Interviewer: The surface to be covered is a patch of helices, loops and strands on 5-formyltetrahydrofolate cyclo-ligase from Euryarchaeota.

The target sequence is MLSKSELRARVKEKMKNLDYSKKNIMDEKIRNNVYKIPEYIDADIIFSYVSKEKEVDTLDLIDHSMTQGKIVCVPLTKKEGNSLEARRIDTLNDLRTGNFNILEPKEGTKIVDPKEIEILFIPGLAFGTGFERLGRGGGYFDRFLLQSTGLKVGLAYEFQIFESLPTQKHDIKMDIIITDERIISHV

The starting 65-residue minibinder is MVEILKEMIVMVKQRLYEISQMADEPEDLGEEEQEMMEILTELLLQLMMMNREAERQEEEERRRQ

In silico complex, binder last:
Amino acid sequence: MLSKSELRARVKEKMKNLDYSKKNIMDEKIRNNVYKIPEYIDADIIFSYVSKEKEVDTLDLIDHSMTQGKIVCVPLTKKEGNSLEARRIDTLNDLRTGNFNILEPKEGTKIVDPKEIEILFIPGLAFGTGFERLGRGGGYFDRFLLQSTGLKVGLAYEFQIFESLPTQKHDIKMDIIITDERIISHV
Amino acid sequence: MVEILKEMIVMVKQRLYEISQMADEPEDLGEEEQEMMEILTELLLQLMMMNREAERQEEEERRRQ
Repeated sequence: MLSKSELRARVKEKMKNLDYSKKNIMDEKIRNNVYKIPEYIDADIIFSYVSKEKEVDTLDLIDHSMTQGKIVCVPLTKKEGNSLEARRIDTLNDLRTGNFNILEPKEGTKIVDPKEIEILFIPGLAFGTGFERLGRGGGYFDRFLLQSTGLKVGLAYEFQIFESLPTQKHDIKMDIIITDERIISHV
Repeated sequence: MVEILKEMIVMVKQRLYEISQMADEPEDLGEEEQEMMEILTELLLQLMMMNREAERQEEEERRRQ
């Protein structure tokens, strides 16, 4: 079983060799796989992370979801208490550049109760075929996910999928993992 | 006009990705990335506004038929 450090190095190497044209195609494949699942189609209130450059792109997913009439929630990281809030956005203009050039919701956006969210799109460093999720650090998503009851969907490139991960038994598992090659589910 | 915006969004996303490839850590990202992110958010807003306007015009035309 690879350590977190070894997994990070392998993922970083794969990302370094991934040009934008290929990344864009892989992002589109992942997005199209999301659009096929009934749980997304039927959801009225969704949560998505707002992607950075080296993550599966969610900006088009967010925009598409809003055009479908869905309520879209995105994370706001609060340094005090090391916590994460779900904030409703109605347009992409409700986002601003935050620390480290991360897009985050503006002040005044409505806080949404995590229990109201029907489906959640979640990032990670790596995901396991046992639905394990290894985060990048800080534990903000893990604490937030404990409060939620919706379907938890990991978005990843296939090279981020491993048979086993160095996770703890109490770590939150995904319900579905969607990659550029497949939809990984219990059935 | 919508196609021009889509092309500009792709170019900005590509530049952001290239900048991110030069950084070893997420915290190493600099001023150019911040400027490009601001441009991206503005372009995405403009595209969204144009798409919603087009959808509104199509709905009105359908009602007139």

Designer: Every structure and binding effect here is computed, not measured. The starting binder, our current lead, has no reliably predicted position on the target.

Interviewer: Do the binder mutations Y to F at position 17 and Q to E at 21 improve affinity?

Designer: No, predicted affinity drops. They remove a hydroxyl and add a charge in the first helix, but without a dependable pose, contacts can't explain the drop.

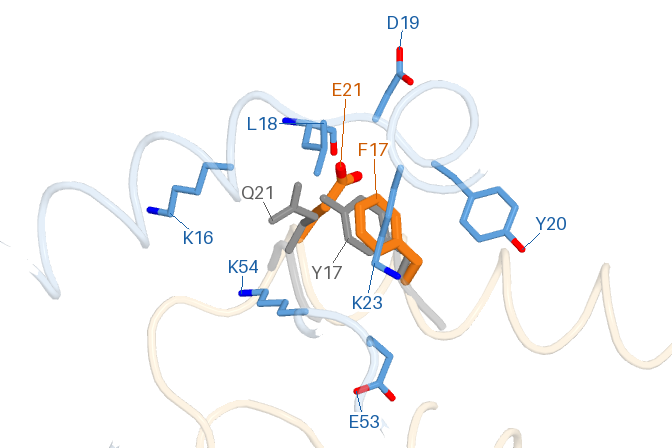
Y to F at 17 and Q to E at 21 near target Y20 and K54, with old side chains gray, new ones orange and target residues blue. In every panel, a dashed line is a polar contact in that particular model; the text goes by what most predictions agree on, which may be fewer bonds.

Interviewer: Are Y to L at 17, E to L at 33 and L to Y at 45 favourable?

Designer: Unfavourable, as modelled. The first helix loses a ring and the second gains one, with placement still uncertain.

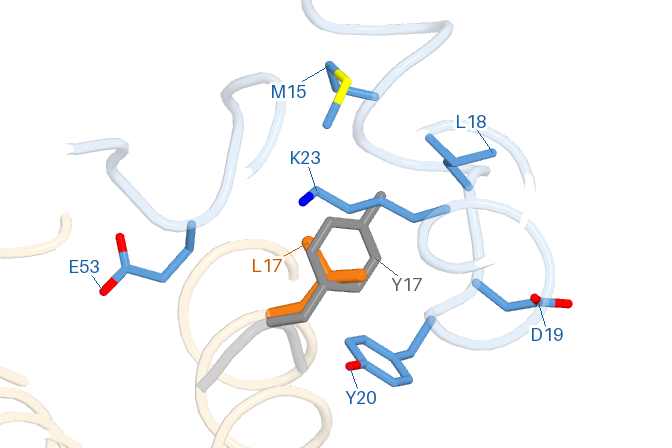
Y to L at 17, with target M15, L18 and Y20.

Interviewer: Should I prioritize L to I at 16, Y to N at 17, E to R at 27 and E to T at 33?

Designer: No, expected binding falls. Position 17 turns small and polar and loop position 27 reverses charge, again without a trustworthy pose.

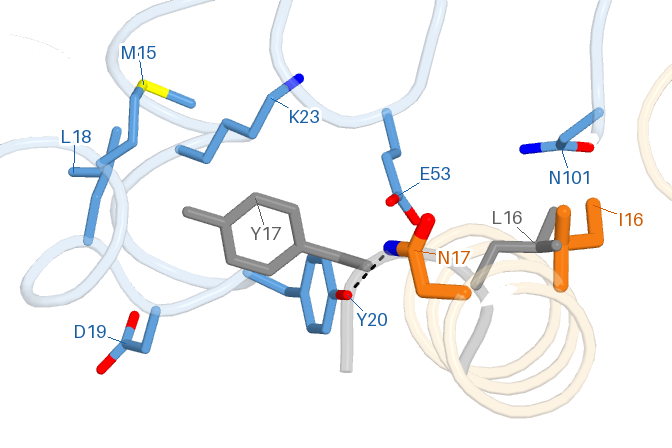
Y to N at 17 and L to I at 16, with target Y20 and E53.

Interviewer: With K to P at 13, Y to R at 17, L to M at 29 and E to D at 33, does it hold on more tightly?

Designer: Seemingly not; its predicted grip stays similar. Neither design docks convincingly, so this says little about what these positions tolerate.

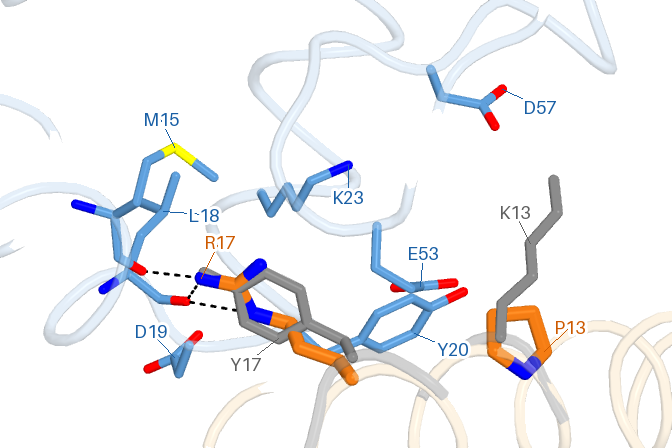
Y to R at 17 and K to P at 13, with target Y20 and D57.

Interviewer: Do S to M at 20, L to Q at 44 and R to E at 52 beat the current lead?

Designer: No, computed affinity is poorer, with no reliable contacts to say why. We keep the starting binder.

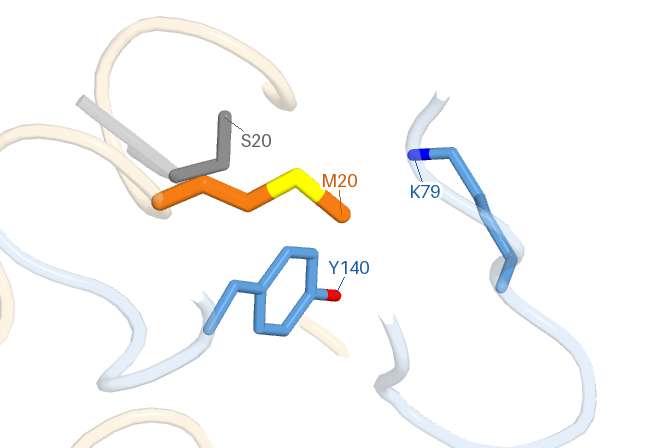
S to M at 20, with target K79 and Y140 and the old binder laid onto the new pose.

Interviewer: Do E to Q at 27 and L to I at 45 improve affinity?

Designer: Yes, predicted affinity improves, and this becomes the current lead. A credible pose appears: I45, in the second helix, rests against target L92 and N93, while Q27 grazes target F100. Isoleucine plausibly suits that leucine neighbour, though either mutation could be responsible.

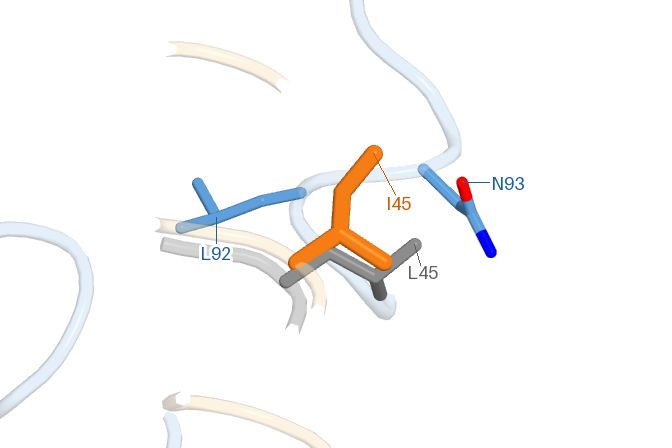
L to I at 45, with target L92 and N93.

Interviewer: Are V to F at 10 and Q to E at 14 favourable?

Designer: Unfavourable, by prediction. In the current lead, V10 brushes target Y20 and Q14 lies against it. With added bulk and charge there, the pose becomes uncertain.

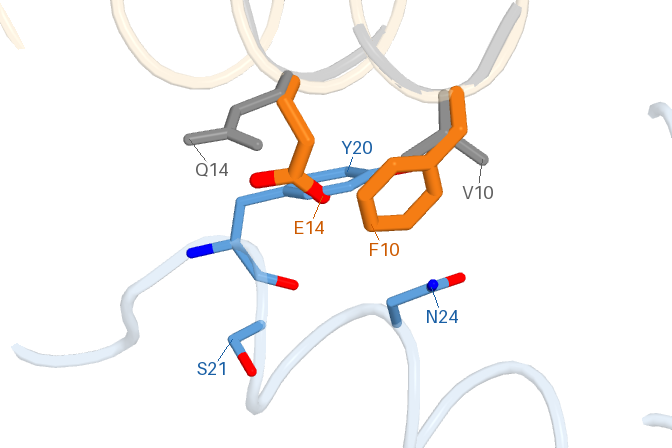
V to F at 10 and Q to E at 14, laid onto the earlier pose by target Y20, S21 and N24.

Interviewer: Should I prioritize Y to Q at 17, A to S at 23 and E to F at 55?

Designer: No, expected binding falls sharply, and the pose is lost. Binder A23 and E55 make only glancing contact. Y17, however, hydrogen-bonds to the backbone of target M15 and L18 and nestles among M15, D19, Y20, K23 and E53. Losing its ring is the likeliest cause.

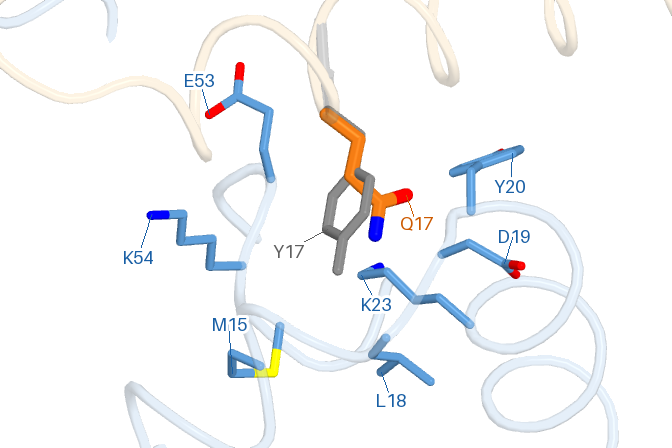
Y to Q at 17, laid onto the earlier pose by target M15, L18 and Y20.

Interviewer: With Y to K at 17 and L to Y at 44, does it hold on more tightly?

Designer: Seemingly not; its modelled grip loosens greatly, leaving no clear pose. Flexible lysine probably can't replace a flat ring, and binder L44's contact with target L92 is altered too.

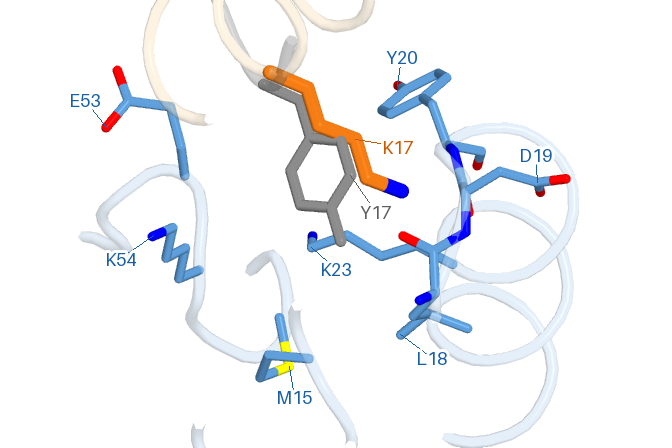
Y to K at 17, laid onto the earlier pose by target M15, Y20 and K23.

Interviewer: Do Q to I at 14, Y to D at 17 and L to V at 44 beat the current lead?

Designer: No, predicted affinity is far poorer and placement is unresolved. Aspartate is short and cannot ordinarily donate hydrogen bonds as tyrosine does. The other mutations change side chains touching target Y20 and L92, so may contribute.

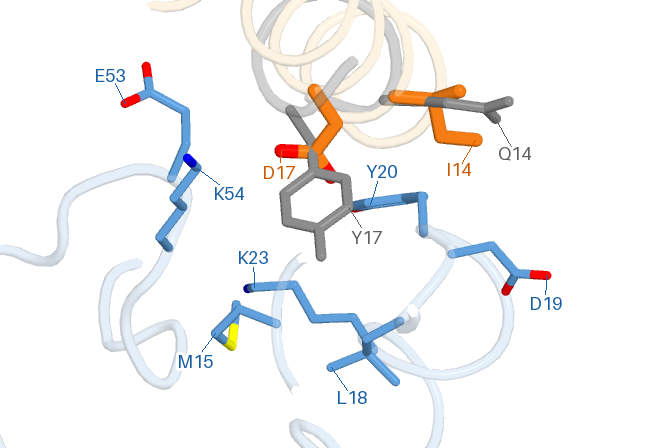
Y to D at 17 and Q to I at 14, laid onto the earlier pose by target L18 and Y20.

Interviewer: Do Y to I at 17 and R to T at 52 improve affinity?

Designer: No, computed affinity drops steeply, with no firm pose. Isoleucine is greasy but has no hydroxyl, and threonine is probably too short to keep binder R52's hydrogen bond to the backbone of target D90.

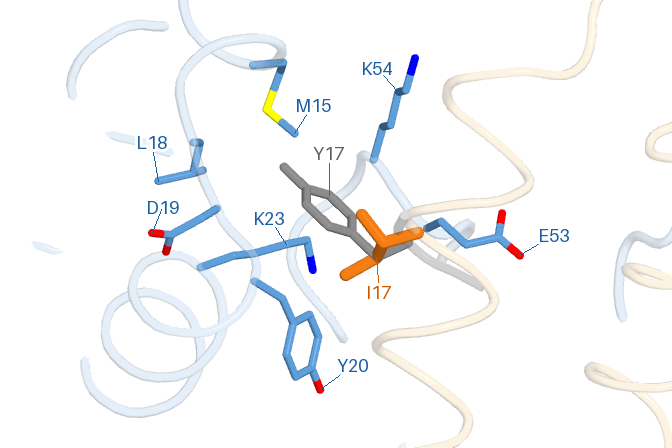
Y to I at 17, laid onto the earlier pose by target M15, L18 and Y20.

Interviewer: Are V to F at 10, Q to L at 21, P to V at 26 and E to N at 38 favourable?

Designer: Strongly favourable, as modelled, making this the current lead. The pose shifts. F10 spreads over target Y20, S21 and N24. L21 trades glutamine's hydrogen bonds to the target's M15 and L18 backbone for packing against target K54, whose long hydrocarbon stem suits leucine. V26 lets go of target F100, and N38 skims target T97 and N101.

Binder D24 and E25 also gain salt bridges to target K54 and K16, respectively. Since F10 appeared in a losing trial too, its value may depend on its companions.

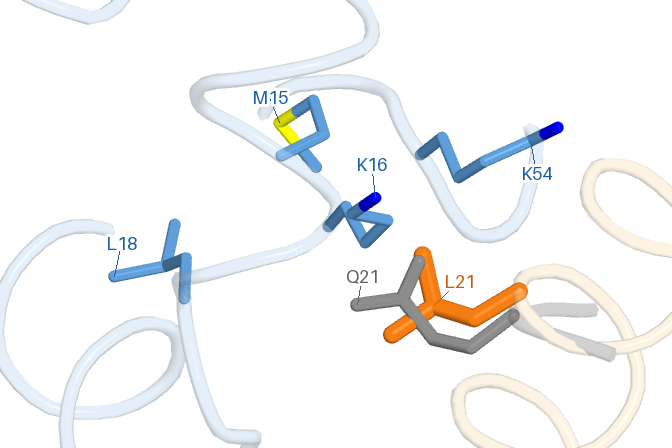
Q to L at 21, with target M15, K16, L18 and K54.

Interviewer: Should I prioritize K to P at 13, Q to Y at 14, Q to M at 46 and M to R at 49?

Designer: No, expected binding falls a long way. Positions 13 and 14 still touch target Y20, but proline forfeits lysine's salt bridges to target D57 and D60 and may distort the helix. The hydrogen bond to target N93 passes from position 46 to R49, which gives up methionine's packing on target L92.

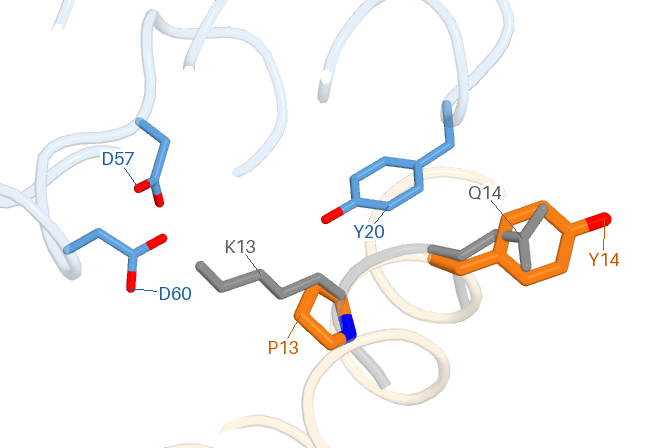
K to P at 13 and Q to Y at 14, with target Y20, D57 and D60.

Interviewer: With F to E at 10, Y to I at 17, L to I at 21 and I to S at 45, does it hold on more tightly?

Designer: Seemingly not; its predicted grip is far looser, without a settled pose. Both rings beside target Y20 go, as does the isoleucine against target L92 and L103, so both helices probably suffer.

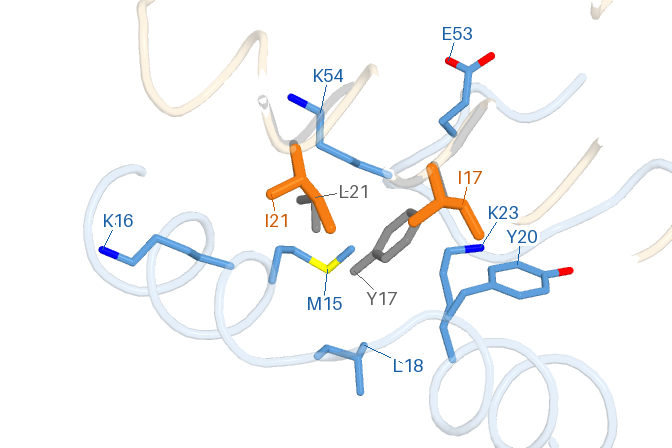
Y to I at 17 and L to I at 21, laid onto the earlier pose by target Y20 and K54.

Interviewer: Do Q to E at 14, E to P at 42 and Q to R at 46 beat the current lead?

Designer: Yes, computed affinity is better, so they are carried forward. Local contacts don't explain it: E14 still lies on target Y20, P42 still grazes target T97, and R46 loses the hydrogen bond to target N93. Changes elsewhere may matter. Binder S20 and A23 gain backbone hydrogen bonds with target K54, and D24 switches its salt bridge to target K12, though E25 loses its own.

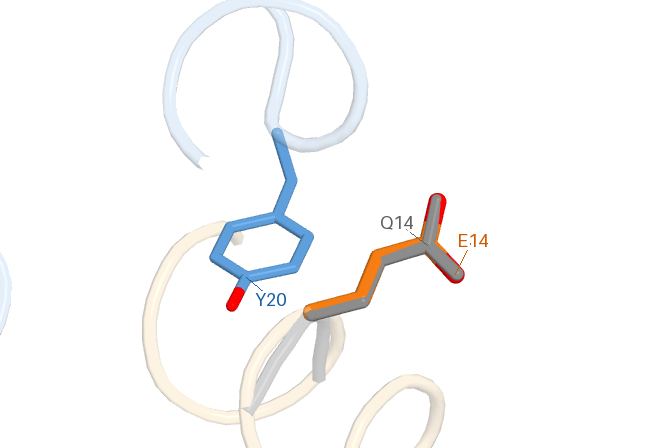
Q to E at 14, with target Y20.

Interviewer: Do F to L at 10, E to R at 14 and M to P at 37 improve affinity?

Designer: No, predicted affinity drops. R14 adds a hydrogen bond to target S21, but L10 barely reaches the surface phenylalanine covered, and P37 abandons target E53 and N101. Backbone hydrogen bonds with target K54 also vanish. The losses apparently outweigh the gains.

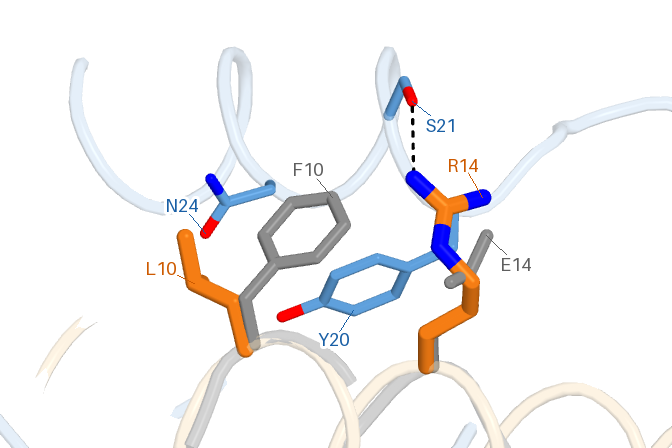
F to L at 10 and E to R at 14, with target Y20, S21 and N24.

Interviewer: Are F to I at 10, E to L at 14, Y to W at 17 and T to M at 41 favourable?

Designer: Very unfavourable, as modelled. L14 still meets target Y20, but I10 hardly does. W17 packs broadly yet loses the hydrogen bonds to the target's M15 and L18 backbone, and M41 loses threonine's to target N101. Bulk seems a poor substitute for well-placed hydroxyls.

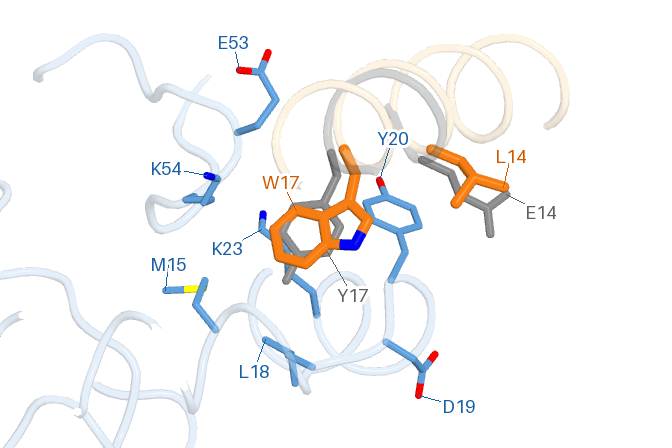
Y to W at 17 and E to L at 14, with target M15, L18 and Y20.

Interviewer: Which design comes out best overall?

Designer: The one carrying F10, E14, L21, V26, Q27, N38, P42, I45 and R46. It has a confident modelled interface and is predicted to bind far better than the start.

Its sequence is MVEILKEMIFMVKERLYEISLMADEVQDLGEEEQEMMNILTPLLIRLMMMNREAERQEEEERRRQ

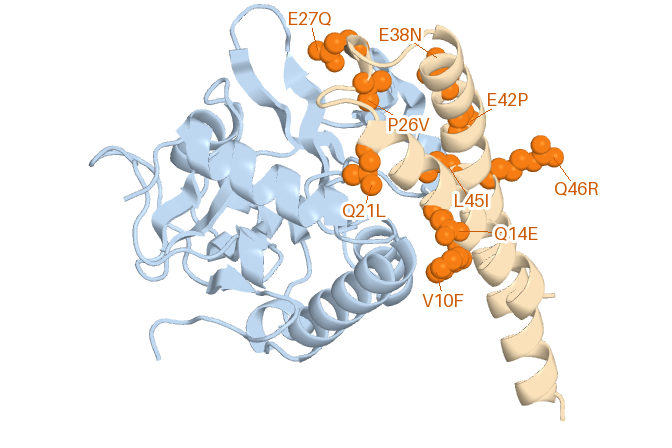
The final complex, with target pale blue, binder pale orange and side chains that differ from the start as orange spheres.

Interviewer: What does this target want from a binder?

Designer: On the binder's first helix, the predictions favour tyrosine at 17, packing beside target Y20 and hydrogen-bonding to the M15 and L18 backbone. They also favour an aromatic ring at 10 and a positive charge at 13, facing target D57 and D60. Binder S20, L21, A23 and D24 gather around target K54, with D24 also pairing with target K12.

On the second helix, they favour hydrophobic M37, I45, M48 and M49, spanning target N101, L103, L92 and L59. Binder T41 supplies a hydrogen bond to target N101, and R52 a salt bridge to target D63.

Avoid replacing Y17, shrinking F10, or putting proline at 13 or 37. Every trial combines mutations, so these preferences remain inferences.